The target is a YbjN domain-containing protein from unclassified Rathayibacter.

Target sequence: MWLEGIALERRLRELDTPGPGDEPVDFDGQRLAAMVDALVALLDESFPSAVTADDPWEWQDSATFTHVTVDGAANRTSANLVICISRHGDLCFIALEAQEAYTREEFDALVEAEDLSPILAALDTENFTVAAEETLWARYDGPRVMSNSSWIERYFGYPI

Starting binder sequence: PRNVEGMSKEELKDALFEIFEEYGVDNFALKSYAIGVMMRDGDPERQYELVKRLAKRFGVDMPPERIKELLKELERVIKVLRRR

Folding the sequences together gives this model.
């Protein structure tokens, strides 16, 4: 399901429950790993031999679960399309090359619909909530103590 | 020059952050995202383009030649970190 604007902002606040810092209270890494495996299998149908998922165990961040990359050499956009997957709320977003590198306007102008449509369909099939990345850039104003942070940091952390 | 071959993952990450600070970059998010780009993409021209975009996103005004020098210094450490 694609969310943006006010609907996304409301979802972000609904997910922002108090709890221990590192992971969501009800985090189920085995369930999410299975969702990612199914996602990769679906994407491989549209992008054969061009889809990779990072090892979640190499991520030390408590918010990011993994990245799934559709290789730029094998897509019409001619750039990596990176699905950034949160540990929280089955949230993800699609980045052109790298998170925070491109504005919404640049993304819309550069990403080919023939690449984006099957990615969005696969994410919908696996019940991911797809967030518009640029909305996540907004300053974090939730109840947690996160000095000088944004919603993208709250749910997706840092890639390293 | 730093001797990075004997460093742990955490020491290597610390070294990367120190290099950024030597170039006047102290924003944690920018440093982290730039390192992530370099870990995933070994092409210098693509690294430069993405880091330039990230710097602009975070309001860091750095001339192109200085960005290239920064990336050259970071790559020395990133090579070792990738092997870990």
């Amino acid at each position: 399901m694609w969310l943006e604007g006010i609907a996304l902002e409301r979802r972000l606040r609904e997910l922002d429950t108090p709890g221990p810092g590192d992971e969501p209270v009800d985090f189920d890494g085995q369930r999410l790993a299975a969702m990612v495996d199914a996602l990769v299998a679906l994407l491989d149908e549209s992008f054969p031999s061009a889809v990779t998922a990072d090892d979640p165990w190499e991520w030390q961040d408590s918010a990011t679960f993994t990245h799934v990359t559709v290789d730029g050499a094998a897509n019409r956009t001619s750039a990596n399309l990176v699905i950034c997957i949160s540990r929280h709320g089955d949230l993800c977003f699609i980045a052109l090359e790298a998170q925070e590198a491109y504005t919404r306007e640049e993304f819309d102008a550069l990403v080919e619909a023939e690449d984006l449509s099957p990615i969005l369909a696969a994410l919908d099939t696996e019940n991911f909530t797809v967030a518009a990345e640029e909305t996540l850039w907004a300053r974090y104003d939730g109840p947690r103590v996160m000095s000088n942070s944004s919603w993208i940091e709250r749910y997706f952390g840092y890639p390293i | 020059p730093r001797n990075v071959e004997g460093m742990s993952k955490e020491e290597l990450k610390d070294a990367l952050f120190e290099i950024f600070e030597e170039y006047g970059v102290d924003n944690f998010a920018l440093k982290s995202y730039a390192i992530g780009v370099m870990m995933r993409d070994g092409d210098p021209e693509r690294q430069y383009e993405l880091v330039k975009r990230l710097a602009k996103r975070f309001g860091v005004d750095m001339p192109p030649e200085r960005i290239k020098e920064l990336l050259k210094e970071l790559e020395r450490v990133i090579k070792v970190l990738r092997r870990r």

Every structure and effect described here comes from computational prediction, not measurement.

## Design 1: position 32

Q: Assume p.Ser32Gln is introduced into the starting binder, our first template. Is binding predicted to drop?

A: No, it is predicted to rise sharply. In the binder's second helix, Ser32 rests against target Tyr158; the longer glutamine keeps that contact and also reaches Ile160. Binder Tyr33 gains a hydrogen bond to target Glu153, while binder Ala29 loses its packing on Tyr158. The extra reach and new bond may explain the gain. This design becomes the template.

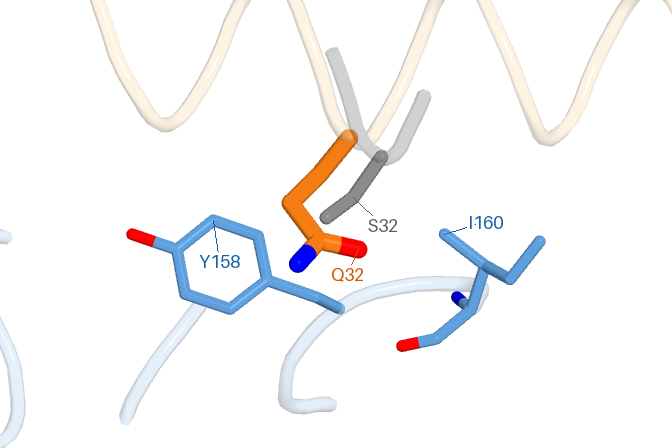
p.Ser32Gln beside target Tyr158 and Ile160, with the old side chain gray, the new one orange and target residues blue. Here and below, any dashes link polar atoms that lie close in one sampled model; the text counts only contacts that most of the models share.

## Design 2: positions 53, 57 and 81

Q: What happens to binding when the binder carries p.Arg53Gln+p.Arg57Met+p.Leu81Ser?

A: It probably deteriorates greatly, and no reliable complex is predicted. In the template's third helix, Arg53 forms a salt bridge with target Glu106, and Arg57 with Glu100. Neutral replacements cannot make these charge pairs, a plausible cause. Binder Leu81 has no consistent target contact, though its mutation could also contribute.

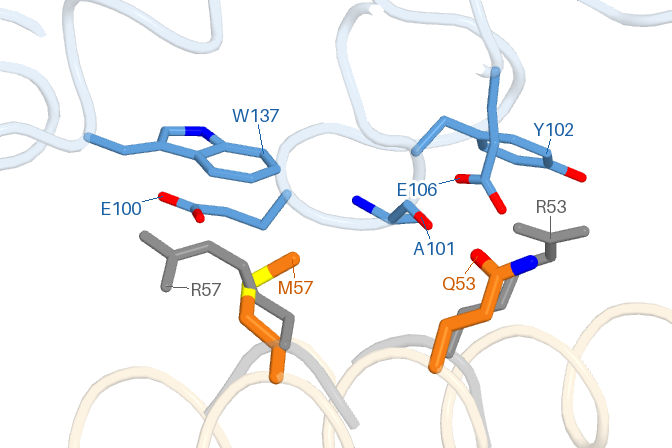
p.Arg53Gln+p.Arg57Met laid onto the template's pose, near target Glu100, Glu106 and Trp137.

## Design 3: positions 40, 57 and 58

Q: What does p.Arg40Lys+p.Arg57Glu+p.Phe58Leu do to binding?

A: It weakens predicted binding severely, leaving the binder's placement uncertain. In the template, Arg40 lies against target Trp59 and hydrogen-bonds to the Pro159 backbone, while Arg57 and Phe58 both meet target Glu100. A glutamate at 57 would turn attraction into repulsion, but the three mutations cannot be judged separately.

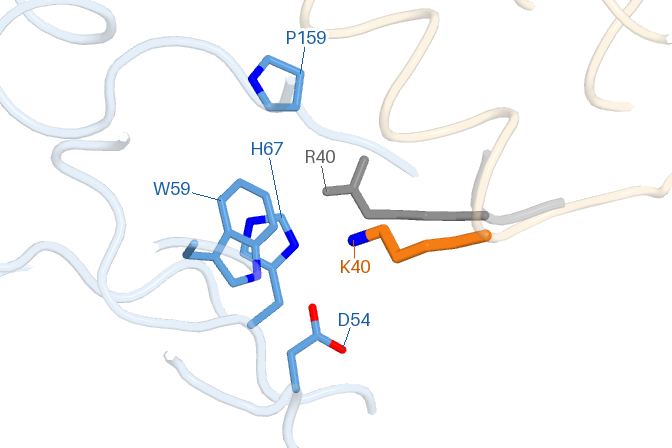
p.Arg40Lys laid onto the template's pose, near target Asp54, Trp59, His67 and Pro159.

## Design 4: positions 28, 29 and 50

Q: Suppose we introduce p.Phe28Tyr+p.Ala29Ser+p.Leu50Ala. Is binding predicted to drop?

A: Yes, steeply. The binder shifts. Its Tyr28 retains phenylalanine's contact with target Tyr158, and Ser29 gains a hydrogen bond to target Glu153. However, binder Leu50 sits against target Glu97, whereas the small alanine only grazes Glu100. Binder Tyr33 also changes partners, losing its own bond to Glu153. Lost bulk at 50 may outweigh the new contacts.

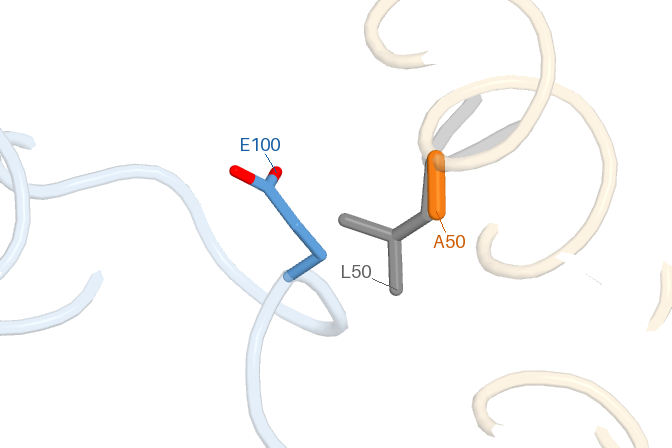
p.Leu50Ala near target Glu100, with the old binder laid onto the new pose.

## Design 5: positions 46, 53 and 58

Q: How does binding fare when the binder carries p.Arg46Lys+p.Arg53Met+p.Phe58Tyr?

A: It probably deteriorates a great deal, with no dependable binding arrangement. The template's Arg46 pairs with target Glu97, and lysine keeps the charge with a shorter reach. Tyrosine adds a hydroxyl to the ring beside target Glu100. Methionine at 53 cannot pair with target Glu106, making it a suspect, though not an isolated one.

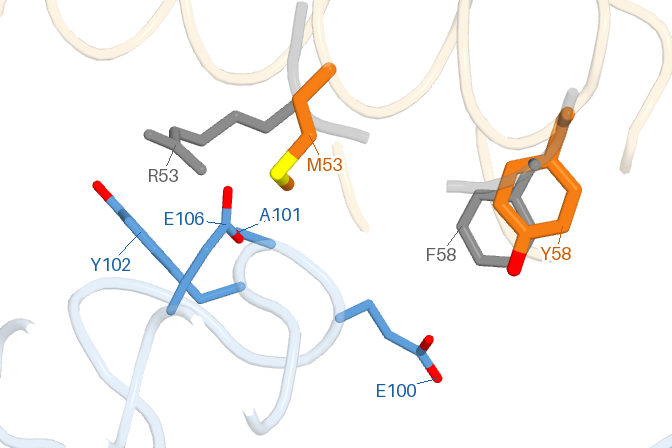
p.Arg53Met+p.Phe58Tyr laid onto the template's pose, near target Glu100, Ala101, Tyr102 and Glu106.

## Design 6: positions 32, 33 and 63

Q: What does p.Gln32Ser+p.Tyr33Lys+p.Pro63Ser do to binding?

A: It strengthens predicted binding. Binder Tyr33 offers a hydrogen bond to target Glu153; lysine forms salt bridges with both Glu153 and Glu100 while still lying against Pro159. The restored Ser32 touches target Tyr158 and hydrogen-bonds to the Ile160 backbone. Binder Arg40 leaves target Trp59 and pairs with Asp54.

Binder position 63, in a loop, has no lasting target contact either way. A positive charge between two glutamates is the likeliest benefit, although no design tests it alone. All three mutations enter the template.

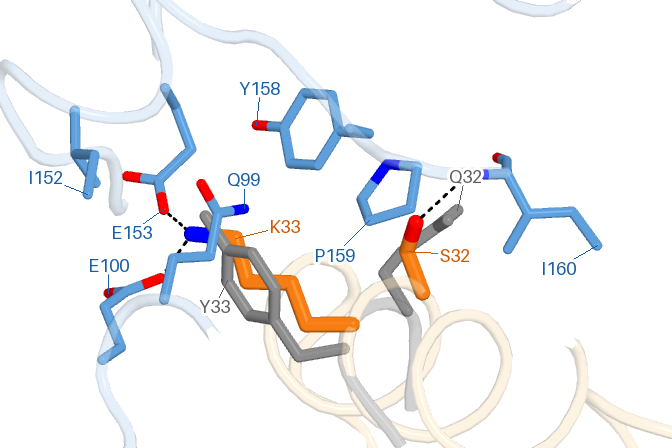
p.Tyr33Lys+p.Gln32Ser near target Glu100, Glu153, Tyr158, Pro159 and Ile160.

## Design 7: positions 33, 50 and 54

Q: Assume the template receives p.Lys33Tyr+p.Leu50Phe+p.Leu54Ile. Is binding predicted to drop?

A: Yes, heavily, and no trustworthy pose emerges. Tyrosine gives up the salt bridges of binder Lys33. Yet earlier templates dock with Tyr33, so the other mutations probably matter too. Binder Leu50 fits against target Glu97 and Ala98, and binder Leu54 against Glu100; a ring and a differently branched side chain may fit poorly there.

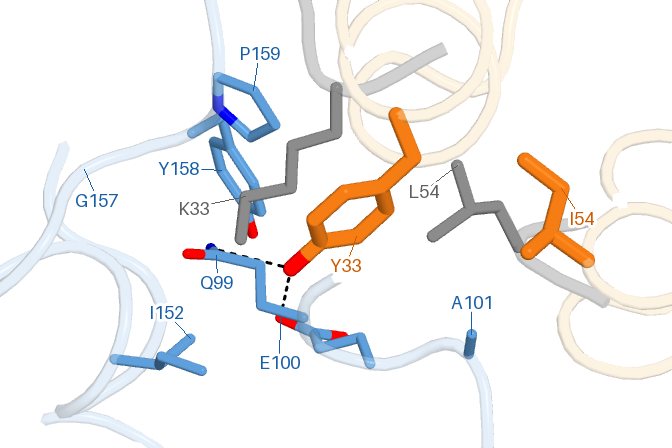
p.Lys33Tyr+p.Leu54Ile near target Gln99, Glu100, Ala101 and Pro159.

## Design 8: position 28

Q: What happens to binding when the binder carries p.Phe28Gly?

A: It probably deteriorates. Glycine has no side chain to replace the ring resting on target Tyr158. Binder Ala29 and Ser32 also lose that tyrosine, and Ser32 loses its bond to the Ile160 backbone. New contacts from binder Phe17 and Lys33 apparently fail to compensate. The ring seems to seat this part of the helix, which glycine may also loosen.

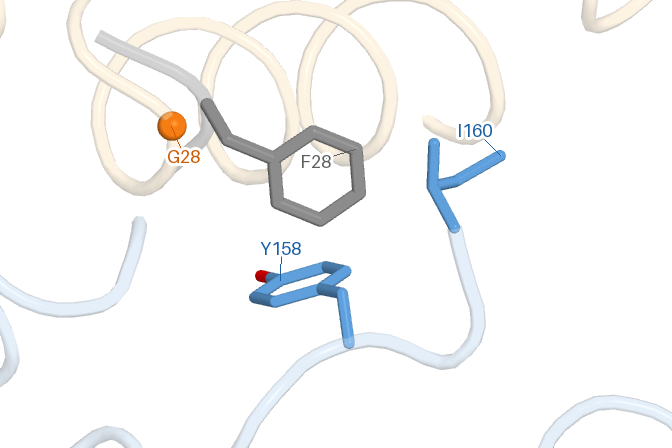
p.Phe28Gly near target Tyr158 and Ile160.

## Design 9: positions 13, 32 and 53

Q: What does p.Lys13Asp+p.Ser32Pro+p.Arg53Trp do to binding?

A: It greatly weakens predicted binding, and the complex cannot be modelled with confidence. Aspartate brings negative charge to where binder Lys13 touches target Ile160. Proline lacks the hydroxyl of Ser32 and tends to disrupt helices. Tryptophan cannot reproduce the salt bridge from binder Arg53 to target Glu106. Any of these could be responsible.

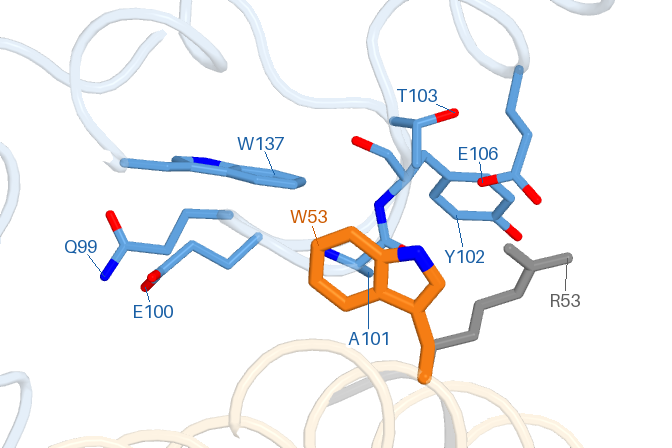
p.Arg53Trp laid onto the template's pose, near target Ala101, Tyr102 and Glu106.

## Design 10: position 40

Q: Suppose only p.Arg40Met is introduced. Is binding predicted to drop?

A: Yes, by a wide margin. Methionine settles against target Pro159 but cannot keep the arginine's salt bridge with Asp54. The pose shifts, and binder Leu50 loses contact with target Glu97. This single mutation suggests that a long side chain is insufficient here without arginine's charged tip.

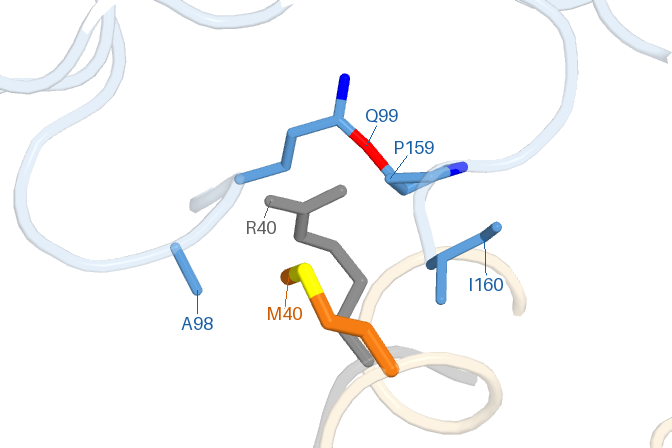
p.Arg40Met near target Pro159 and Ile160, with the old binder laid onto the new pose.

## Design 11: positions 32, 35 and 46

Q: What becomes of binding when the binder carries p.Ser32Met+p.Ile35Gln+p.Arg46Asn?

A: It probably suffers badly. Binder Met32 still touches target Tyr158 but loses serine's bond to the Ile160 backbone. Gln35 gives up isoleucine's hydrophobic contact with Ile160, and binder Lys13 loses that residue too, although Arg40 now reaches it. Asn46 cannot keep the salt bridge to target Glu97. Losses at both patches may add up.

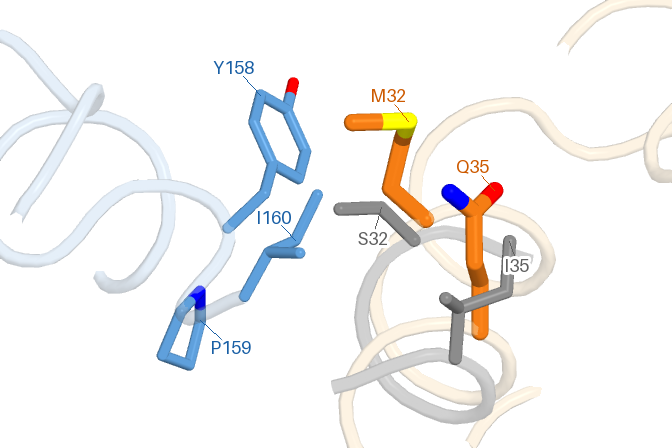
p.Ser32Met+p.Ile35Gln near target Tyr158, Pro159 and Ile160.

## Design 12: position 46

Q: What does p.Arg46Ala do to binding?

A: It weakens predicted binding drastically. Alanine makes no sustained target contact, the salt bridge to target Glu97 disappears, and the binder adopts another pose. Since alanine suits helices, the lost charge pair is a likelier cause than a damaged fold. It may also account for much of the loss in design 11.

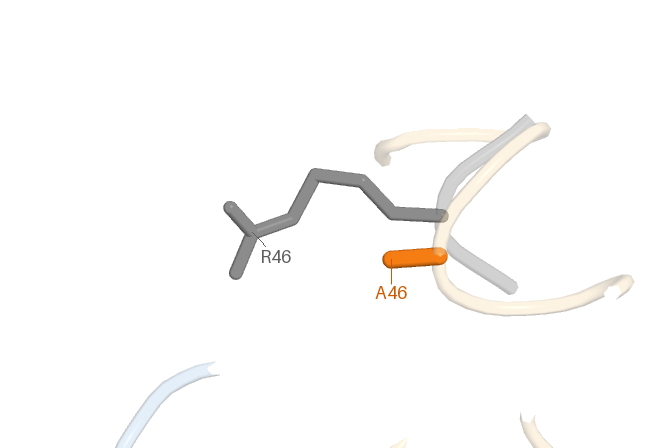
p.Arg46Ala with the old binder laid onto the new pose, where no target residue is close enough to draw.

## Design 13: positions 50, 54 and 57

Q: Assume we introduce p.Leu50Asn+p.Leu54Lys+p.Arg57Lys. Is binding predicted to drop?

A: Yes, substantially. The binder docks differently, with Lys54 forming a salt bridge to target Glu100 and Lys57 to Glu106. Meanwhile, Asn50 loses leucine's packing on target Glu97 and Ala98, and Lys57 lacks arginine's contact with Trp137. Complementary charge apparently cannot replace the fit of the original side chains.

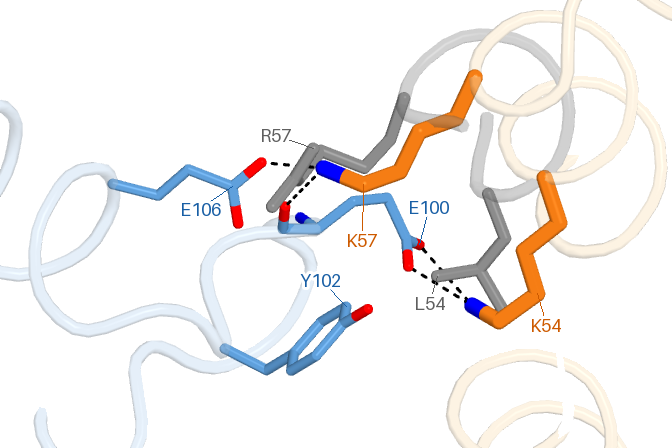
p.Arg57Lys+p.Leu54Lys near target Glu100, Tyr102 and Glu106, with the old binder laid onto the new pose.

## Design 14: positions 46, 50 and 81

Q: What happens to binding when the binder carries p.Arg46Ala+p.Leu50Trp+p.Leu81Val?

A: It probably deteriorates sharply. The pose changes, and binder Ala46 again has no link to target Glu97. Trp50 keeps only Ala98 of leucine's two target partners, while Val81, like the leucine it replaces, merely brushes target Ile160. Because p.Arg46Ala alone causes a large predicted loss, we learn little about the other two mutations.

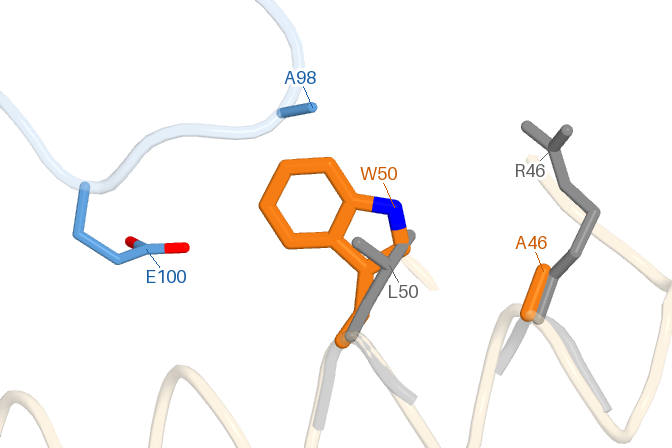
p.Leu50Trp+p.Arg46Ala with target Ala98 and Glu100, the old binder laid onto the new pose.

## Design 15: positions 13, 40 and 54

Q: What does p.Lys13Met+p.Arg40Gln+p.Leu54Glu do to binding?

A: It strongly weakens predicted binding. Binder Met13 preserves the contact with target Ile160, but the pose changes. Gln40 abandons target Asp54 for Glu97, Ala101 and Tyr102, hydrogen-bonding to the last. Binder Glu54 loses leucine's contact with target Glu100, plausibly through repulsion. The result is consistent with design 10, which also removes the charge at 40.

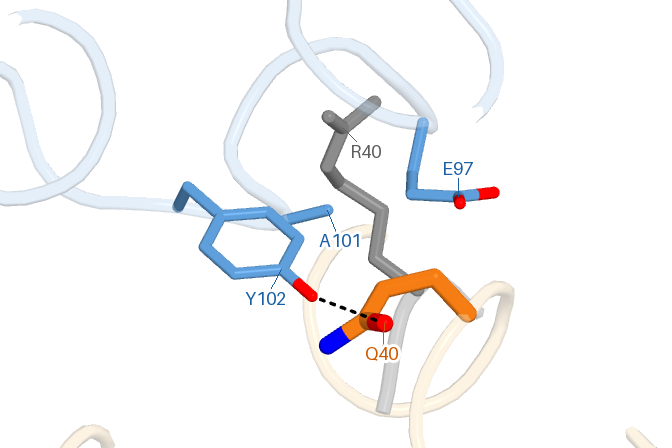
p.Arg40Gln near target Glu97, Ala101 and Tyr102, with the old binder laid onto the new pose.

## Design 16: position 57

Q: Suppose the template receives p.Arg57Phe. Is binding predicted to drop?

A: Yes, it is predicted to drop. Binder Arg57 both pairs with target Glu100 and lies against Trp137. Phenylalanine keeps neither partner, meeting target Thr103 and Glu105 in a different pose. Arginine's combination of charge and packing surface seems to suit this site better than a neutral ring.

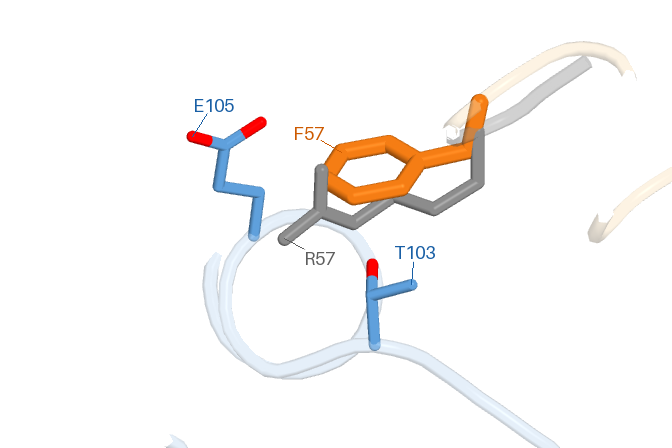
p.Arg57Phe near target Thr103 and Glu105, with the old binder laid onto the new pose.

## What the predictions favor

Design 6 is the best overall, with a confidently modelled interface and far better predicted binding than the start. Since position 32 returns to serine, its net change is p.Tyr33Lys+p.Pro63Ser.

Final binder sequence: PRNVEGMSKEELKDALFEIFEEYGVDNFALKSKAIGVMMRDGDPERQYELVKRLAKRFGVDMSPERIKELLKELERVIKVLRRR

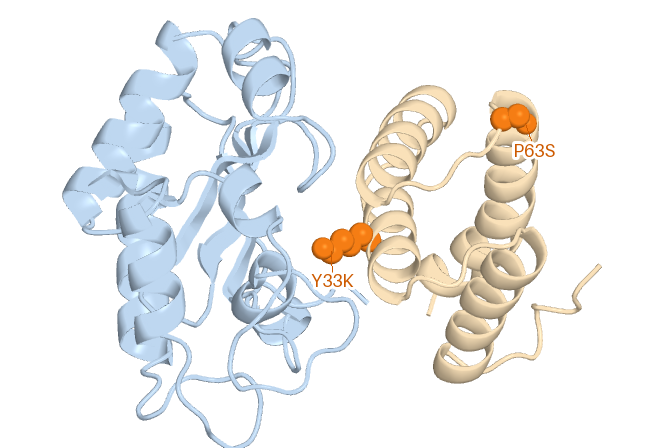
The final complex, with the target pale blue, the binder pale orange and side chains that differ from the start as orange spheres.

The predictions favor positive side chains facing the target's acidic residues. Single mutations support binder Arg40 at target Asp54, Arg46 at Glu97, and Arg57 at Glu100 and Trp137. Combined mutations suggest Lys33 between target Glu100 and Glu153, and Arg53 at Glu106.

They also favor close packing. Binder Phe28 supplies a ring for target Tyr158, while Lys13 and Ile35 meet Ile160. Serine and glutamine each appear at binder position 32 in a design predicted to improve. On less direct evidence, binder Leu50, Leu54 and Phe58 are worth keeping against the target loop around Glu97 to Glu100.

Avoid neutralizing the arginines, removing the ring at 28, placing acids opposite target Glu100 or putting proline in a contact helix. Distrust new contacts that come with a displaced binder: here, every such design is predicted to bind worse.